Target, a eukaryotic uracil phosphoribosyltransferase: MSNVRASSHPLVAHKISILRNKNIKSKQVRELLHEIGQLLAYEATADLPLKSAEPQQSPLASYSCVEVAPRIGLVPILRSGIGFVNALQELLPTARILHLGIFREKISLQPVEYYNKLPSEPNVDQVIVLEPMIATGGTAIAAVSILKDWGIKSKIKFITAVASRQGLSNLHNKHPDVEVFVGVIDEILDDHGYIVPGLGDAGDRLFDTQVQ

Starting binder, a nanobody: DVQLVESGGGLVQPGGSLRLSCAASGFTVEDYMMGWFRQAPGKEREFIGAISAKDGIIYYAISERGRFTISRDNSKNTLYLQMNSLRPEDTAVYYCAAGRLRFEHIVTPGFWDYWGQGTLVTVSS

In silico complex, binder last:
């Protein structure tokens, strides 16, 4: 898949290895996803164009200035996508946060939107979709479709910590132009649409809502 | 005795708009999950969207998002479906449904308790 970039960074592999452990607490889950998110964001923002800005003064001299040219929107898919928001905001402090609420209905597996606060016209030039896991790809496909229908014309980027190979393939088949930055790719998707070994339910682990 | 009666269907040109109504009797609409489905000839019933009891959370099938709007008027005990930018593919019988079900099952017709008779919408030039 030509638009999927699996991280080769040893810190991403190390932190995901810790993250998978069922016994770590929700605070550490949030911290690890934050750290992983920043490492993946470094790769995802590498091609951002720059524009000239007003010259500034260093202690020694006037110097030419640049700033990031496009207006960036961060699109966390609720609720687990929240786990990447602060990581990205620290790097892109002026980015708009454009939450989407989407779930997959249990029987039909159809995606259902339950929250959308996008303005009527795009107020950003590029978007980065944030979702810790791409399992079957259904939610990711739906989010990208919403953004394209909304009017985003530029290449959409997607940051995920763990994805199934099948979910990435499904996303690519529907949206071949989406660039995915993934921490690790798992090969198994179980009968319930969960990634194996995976992370479990990312939202539950982030926010301590697991049923025992 | 529970009844759901849809109205507002008819013939409309592509790009047009229609507003469907579902008048409920025998129960209070705000006590139930209320939904809209449609069924084209030879197809299964397809979920369009729903509004939850009390708190009024609205759910939409992704394929219909942006063109269709669900609302309810509790004082008239009525559910509405506003359909804009209609296409020939929207030609179907539109059904109102009510049930006491969790949002996780709203796409599946078998989880809904009550159904209207349907109203025909035809989109053609």
């Amino acid at each position: 898949m030509s638009n999927v970039r699996a991280s080769s960074h040893p810190l991403v592999a190390h932190k995901i290895s810790i993250l998978r452990n069922k016994n770590i607490k929700s605070k550490q889950v949030r911290e690890l996803l934050h750290e992983i998110g920043q490492l993946l964001a470094y790769e995802a923002t590498a091609d951002l164009p720059l524009k000239s800005a007003e010259p500034q003064q260093s202690p020694l001299a006037s110097y030419s200035c640049v700033e990031v040219a496009p207006r960036i929107g961060l699109v966390p898919i609720l609720r687990s996508g929240i786990g990447f928001v602060n990581a990205l905001q620290e790097l892109l402090p002026t980015a708009r946060i454009l939450h989407l609420g989407i779930f997959r209905e249990k029987i039909s597996l159809q995606p259902v939107e339950y929250y959308n606060k996008l303005p009527s016209e795009p107020n950003v030039d590029q978007v980065i979709v944030l979702e810790p896991m791409i399992a079957t790809g259904g939610t990711a496909i739906a989010a990208v479709s919403i953004l394209k229908d909304w009017g985003i014309k530029s290449k959409i980027k997607f940051i995920t910590a763990v994805a199934s190979r099948q979910g990435l393939s499904n996303l690519h088949n529907k949206h071949p132009d989406v660039e995915v930055f993934v921490g690790v790719i798992d090969e198994i998707l179980d009968d319930h649409g969960y990634i194996v070994p995976g992370l479990g339910d990312a939202g539950d682990r982030l926010f301590d809502t697991q049923v025992q | 005795d529970v009844q759901l009666v849809e109205s507002g269907g008819g013939l409309v040109q592509p790009g047009g708009s229609l507003r469907l109504s579902c008048a409920a009797s025998g129960f209070t609409v705000e006590d139930y999950m209320m939904g809209w489905f449609r069924q084209a000839p030879g197809k299964e019933r397809e979920f369009i969207g729903a509004i939850s009891a009390k708190d009024g959370i609205i759910y939409y099938a992704i394929s219909e998002r942006g063109r269709f709007t669900i609302s309810r008027d509790n004082s008239k005990n009525t559910l509405y479906l506003q359909m804009n930018s209609l296409r020939p593919e929207d030609t179907a019988v539109y059904y109102c449904a009510a049930g006491r079900l969790r949002f996780e099952h709203i796409v599946t017709p078998g989880f809904w308790d009550y159904w209207g008779q349907g109203t025909l919408v035809t989109v053609s030039s």

The site centres on target strand residues F103, E105 and Q110 to Y114, with the loop K106 to S108 between them and helical A142, I146 and D149 alongside. The nanobody meets this surface with CDR2, CDR3 and part of its framework. Numbering is sequential along each chain and follows no antibody scheme. Every structure and binding change here comes from a computational model, and none is measured.

What does E104D, in the binder's CDR3, do to the starting design?

Prediction: It comes out ahead and becomes the parent sequence. Both residues lie against target K106 and share a main-chain hydrogen bond with it. A shorter acid may sit more comfortably beside the lysine, but the unchanged contacts do not establish why.

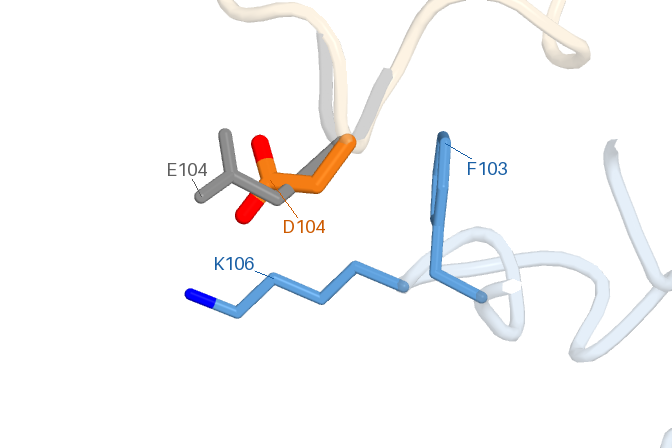
Binder edit E104D beside target F103 and K106, with the old side chain gray, the new one orange and target residues blue. These views use one predicted model apiece and draw its polar contacts as dashes; only those that persist from model to model count as bonds in the text.

How does an aromatic ring fare at the same position, with D104F?

Prediction: The edit is expected to reduce affinity, so D104 stays. Phenylalanine keeps the backbone bond and still rests on target K106. What it gives up is a negative charge near that lysine, a plausible source of the loss.

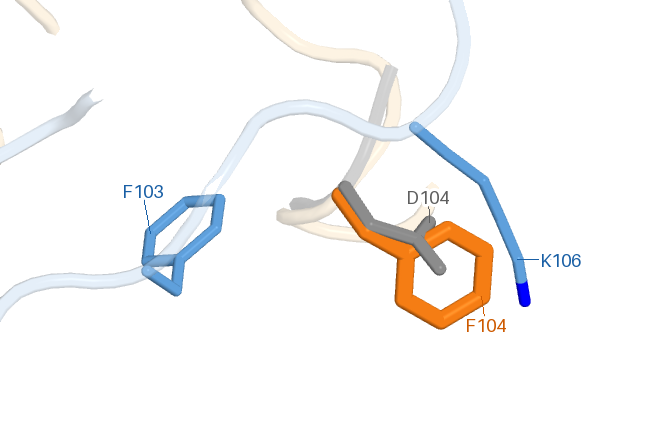
Binder edit D104F beside target F103 and K106.

What happens when CDR2 and CDR3 change together, in Y59R/F103H/V107I/T108Q?

Prediction: The combination is severely damaging. In the parent sequence, binder Y59 lies against target F103, V112 and Y114, and binder F103 meets the target's own F103. Binder V107 touches target E105 and Q110, while binder T108 hydrogen-bonds to that same glutamate. The variant cannot be placed reliably, and this round cannot apportion the blame.

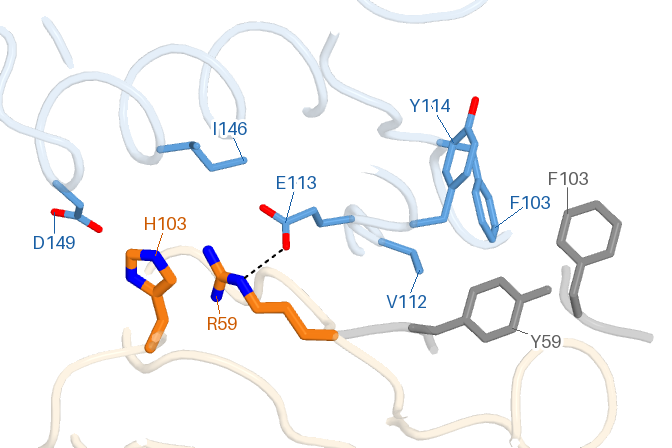
Binder edits Y59R and F103H, with target residues including F103, V112 and Y114.

What about a single edit in CDR2, Y59N?

Prediction: It falls far behind the parent sequence. No dependable bound structure emerges, so the new contacts are unknown. A small polar amide probably cannot replace the broad ring that tyrosine lays on target F103, V112 and Y114.

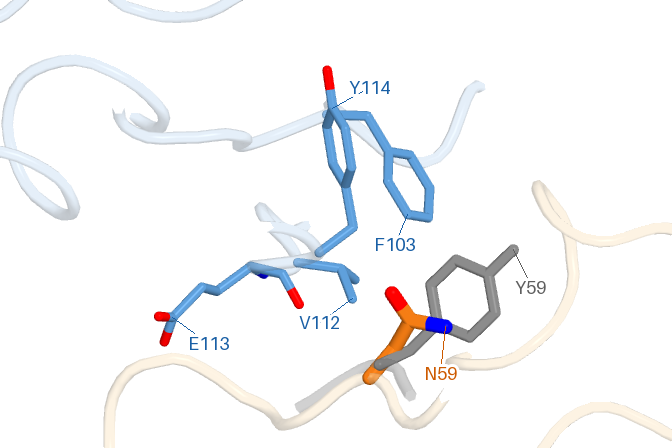
Binder edit Y59N near target F103, V112, E113 and Y114.

How does CDR3 take a further acid, with H105D?

Prediction: The edit strongly destabilizes the modelled complex. Binder H105 rests against target K106 and I107, whereas the aspartate variant has no settled placement. An acid near lysine might look attractive, but losing the ring's packing surface may matter more.

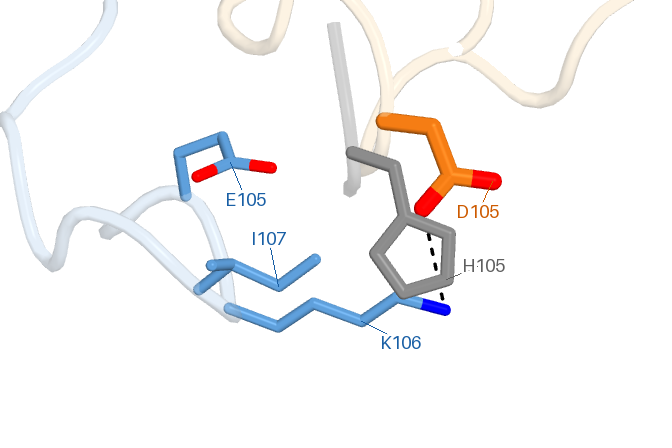
Binder edit H105D near target E105, K106 and I107.

What does one extra carbon do, with V107L in CDR3?

Prediction: Affinity is expected to drop sharply. Valine touches target E105 and Q110, and leucine keeps these contacts while also reaching target V112. Added contact is thus no guarantee of a better fit. Perhaps compact, beta-branched valine suits the space or the loop's shape, though the contacts alone do not explain the loss.

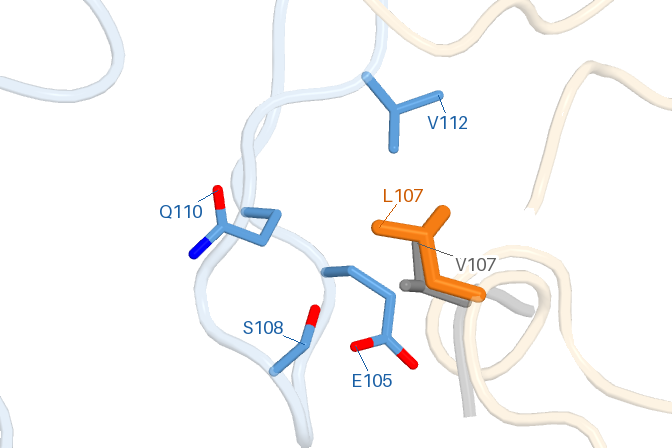
Binder edit V107L among target E105, S108, Q110 and V112.

Suppose a CDR3 ring becomes aliphatic, with F103I: what follows?

Prediction: The variant comes out behind. Isoleucine still contacts target F103, as the binder's phenylalanine does. This suggests that a flat aromatic ring matches the target's ring better than a smaller, branched hydrocarbon.

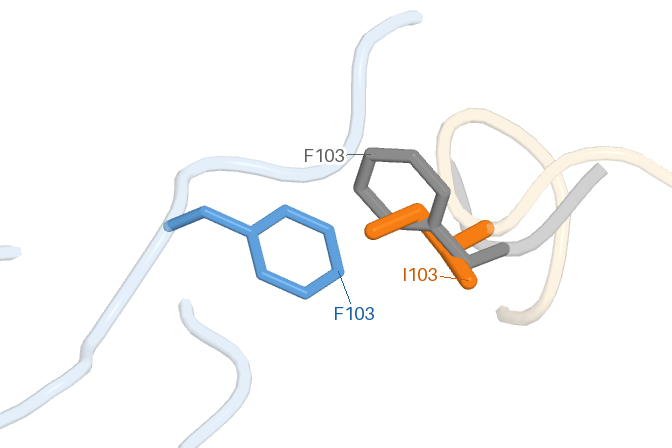
Binder edit F103I opposite the target's F103.

Where does I58L/Y59H/I106V/T108A, spread over CDR2 and CDR3, leave the design?

Prediction: It lands far behind, with no trustworthy bound arrangement. In the parent sequence, binder I58 only grazes target E113 and Y114, and binder I106 brushes target F103, E105 and V112. The other edits replace the well-packed Y59 and remove the hydroxyl of T108, which bonds to target E105. Given Y59N, the lost tyrosine is a suspect, but nothing here isolates it.

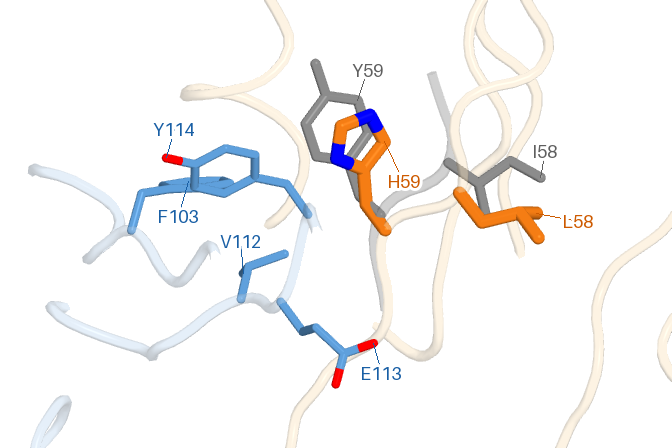
Binder edits Y59H and I58L near target F103, V112, E113 and Y114.

What does Y59R do on its own?

Prediction: It is highly damaging, even without its earlier companions. Tyrosine's contacts with target F103, V112 and Y114 give way to an uncertain placement. Arginine is long, but its charge and flexibility seem ill suited to this largely hydrophobic patch.

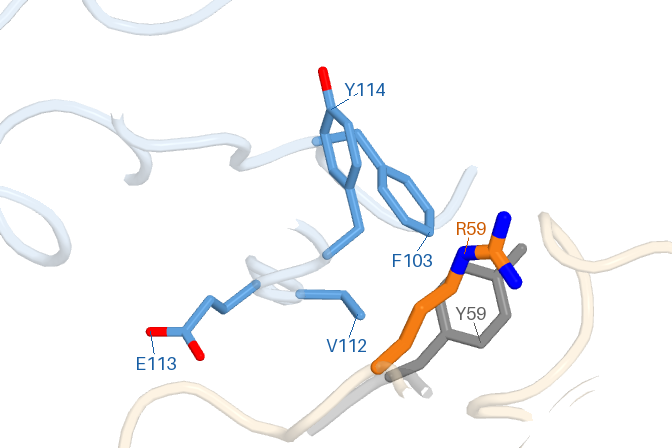
Binder edit Y59R near target F103, V112, E113 and Y114.

How does a polar side chain of similar size compare in CDR3, with V107N?

Prediction: A large loss of affinity is expected. Valine's neighbours, target E105 and Q110, are polar, yet the asparagine variant finds no convincing way to dock. Together with V107L, this suggests that both shape and nonpolar character matter here.

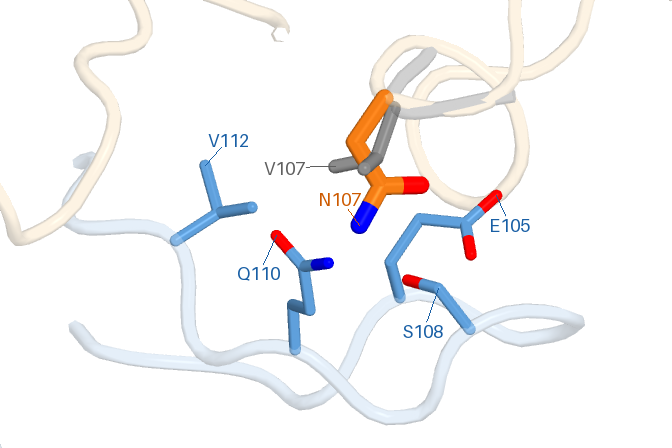
Binder edit V107N, laid onto the earlier design's pose, with target E105, S108, Q110 and V112.

And an acid in CDR2, with Y59E?

Prediction: The modelled complex is greatly destabilized, and its geometry is unresolved. Glutamate offers no ring to target F103, V112 and Y114, and could also be repelled by target E113. Since neutral, positive and negative replacements all fare badly, loss of aromatic packing is the simplest shared explanation.

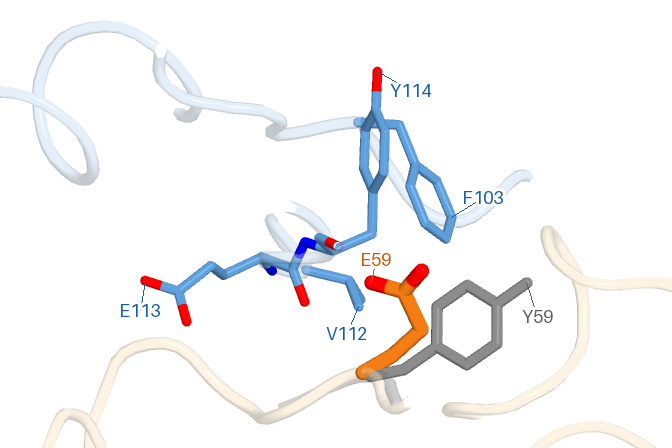
Binder edit Y59E, laid onto the earlier design's pose, with target F103, V112, E113 and Y114.

What comes of exchanging one CDR3 ring for another, with H105Y?

Prediction: The edit is advantageous and joins D104 in the parent sequence. Like histidine, tyrosine lies against target K106 and I107, and binder T108 now touches target I107 as well. The larger ring may seat CDR3 more snugly on this loop, a reading consistent with the cost of H105D.

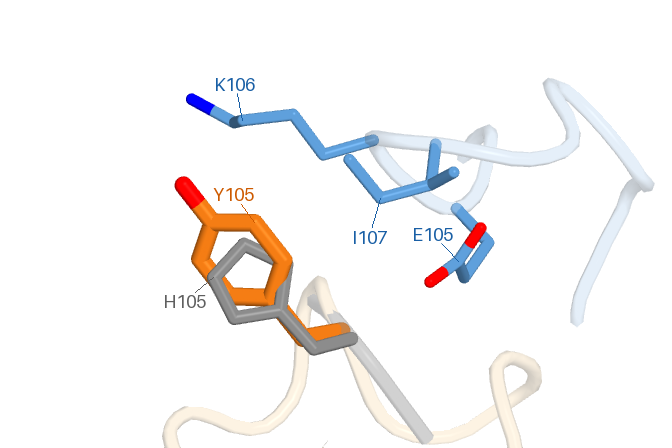
Binder edit H105Y near target E105, K106 and I107.

What is the effect of trimming a CDR3 side chain, with T108A alone?

Prediction: It is expected to reduce affinity, so threonine stays. Alanine preserves the contact with target I107 but cannot hydrogen-bond to target E105. That points to the hydroxyl as a useful part of this residue.

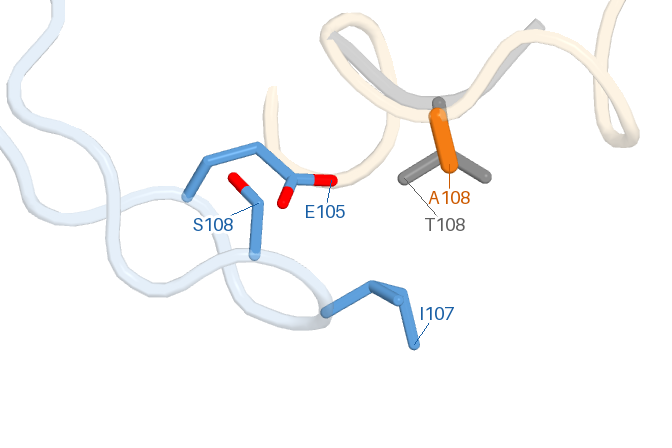
Binder edit T108A near target E105, I107 and S108.

How does E30S/D55E/I58N/D104E, which spans all three CDRs, compare?

Prediction: The set is expected to enhance affinity, and all four edits enter the parent sequence. Binder positions 30 in CDR1 and 55 in CDR2 make no persistent target contact before or after, and position 58 still only skims target E113 and Y114. In the outgoing parent sequence, binder D104 forms a salt bridge with target K106. Glutamate loses it while keeping the backbone bond and packing. These contacts do not account for the gain, and no single edit can take the credit.

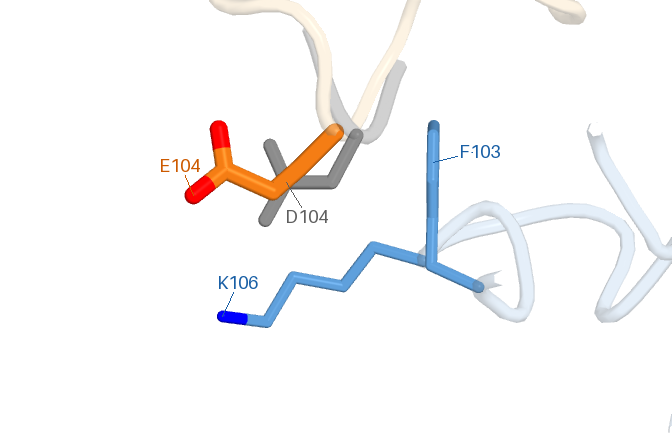
Binder edit D104E beside target F103 and K106.

What if that CDR3 charge is reversed, with E104R?

Prediction: The reversal destabilizes the modelled complex and is not kept. The main-chain hydrogen bond to target K106 survives, but the packing against it disappears. Repulsion between positive side chains is a reasonable inference and, like D104F, argues for an acid here.

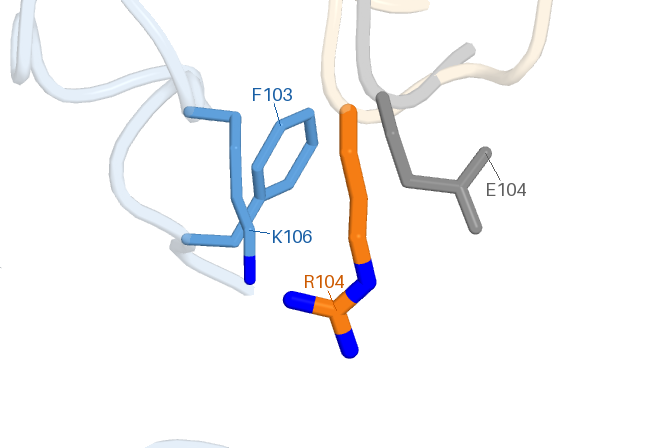
Binder edit E104R beside target F103 and K106.

What results from N58L/F103V/E104D/P109T, in CDR2 and CDR3?

Prediction: The variant comes out far behind, and its position on the target is uncertain. In the parent sequence, binder N58 is peripheral, P109 has no lasting target contact, E104 engages target K106, and F103 meets target F103. Losing that ring probably hurts, as with F103I, and losing proline could loosen CDR3, but these effects cannot be separated.

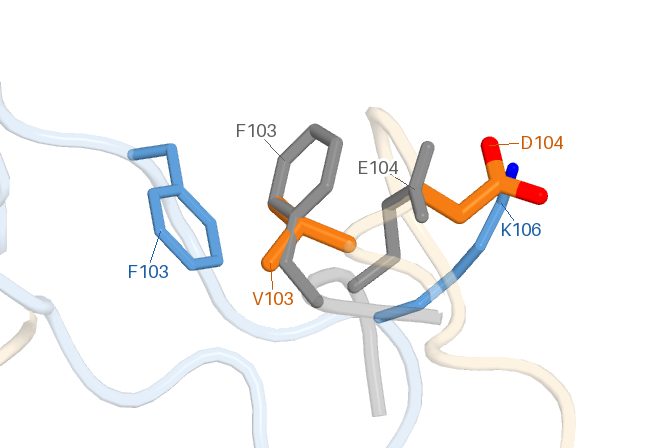
Binder edits E104D and F103V, laid onto the earlier design's pose, with target F103 and K106.

The best design overall carries E30S/D55E/I58N/H105Y relative to the start: DVQLVESGGGLVQPGGSLRLSCAASGFTVSDYMMGWFRQAPGKEREFIGAISAKEGINYYAISERGRFTISRDNSKNTLYLQMNSLRPEDTAVYYCAAGRLRFEYIVTPGFWDYWGQGTLVTVSS

It comes out far ahead of the starting design in the prediction, with moderate confidence in the modelled interface.

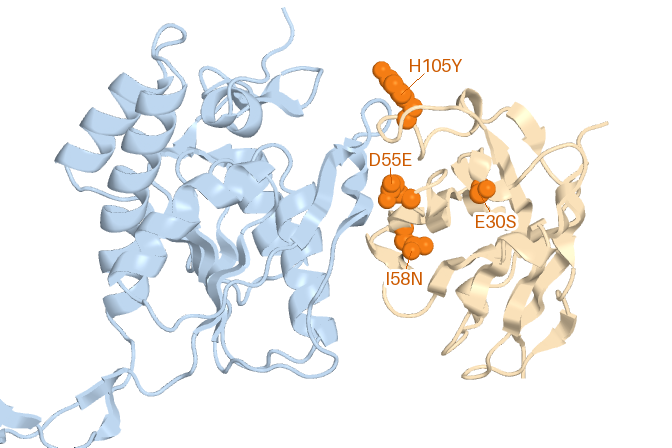
The whole final complex, with the target pale blue, the binder pale orange and side chains that differ from the start as orange spheres.

So what does this target want from a binder? The predictions favor aromatic rings at three binder positions: Y59 on target F103, V112 and Y114, F103 against the target's F103, and Y105 along target K106 and I107. They also favor an acid at binder 104 beside target K106, a compact valine at binder 107, and a threonine at binder 108 to hydrogen-bond with target E105.

Other modelled contacts go untested by any edit. Binder Y60 pairs its backbone with target E113, binder R65 forms a salt bridge to that glutamate and touches target I146, binder I62 sits against target P111, E113 and A142, and binder F111 rests on target I107.

The predictions disfavor polar or charged replacements for binder Y59, aspartate at 105, and leucine or asparagine at 107 most strongly. Smaller but clear penalties follow from giving up the binder's ring at 103, its acid at 104 or its hydroxyl at 108. There appears to be more freedom at binder positions 30, 55 and 58, where contact with the target is slight or absent.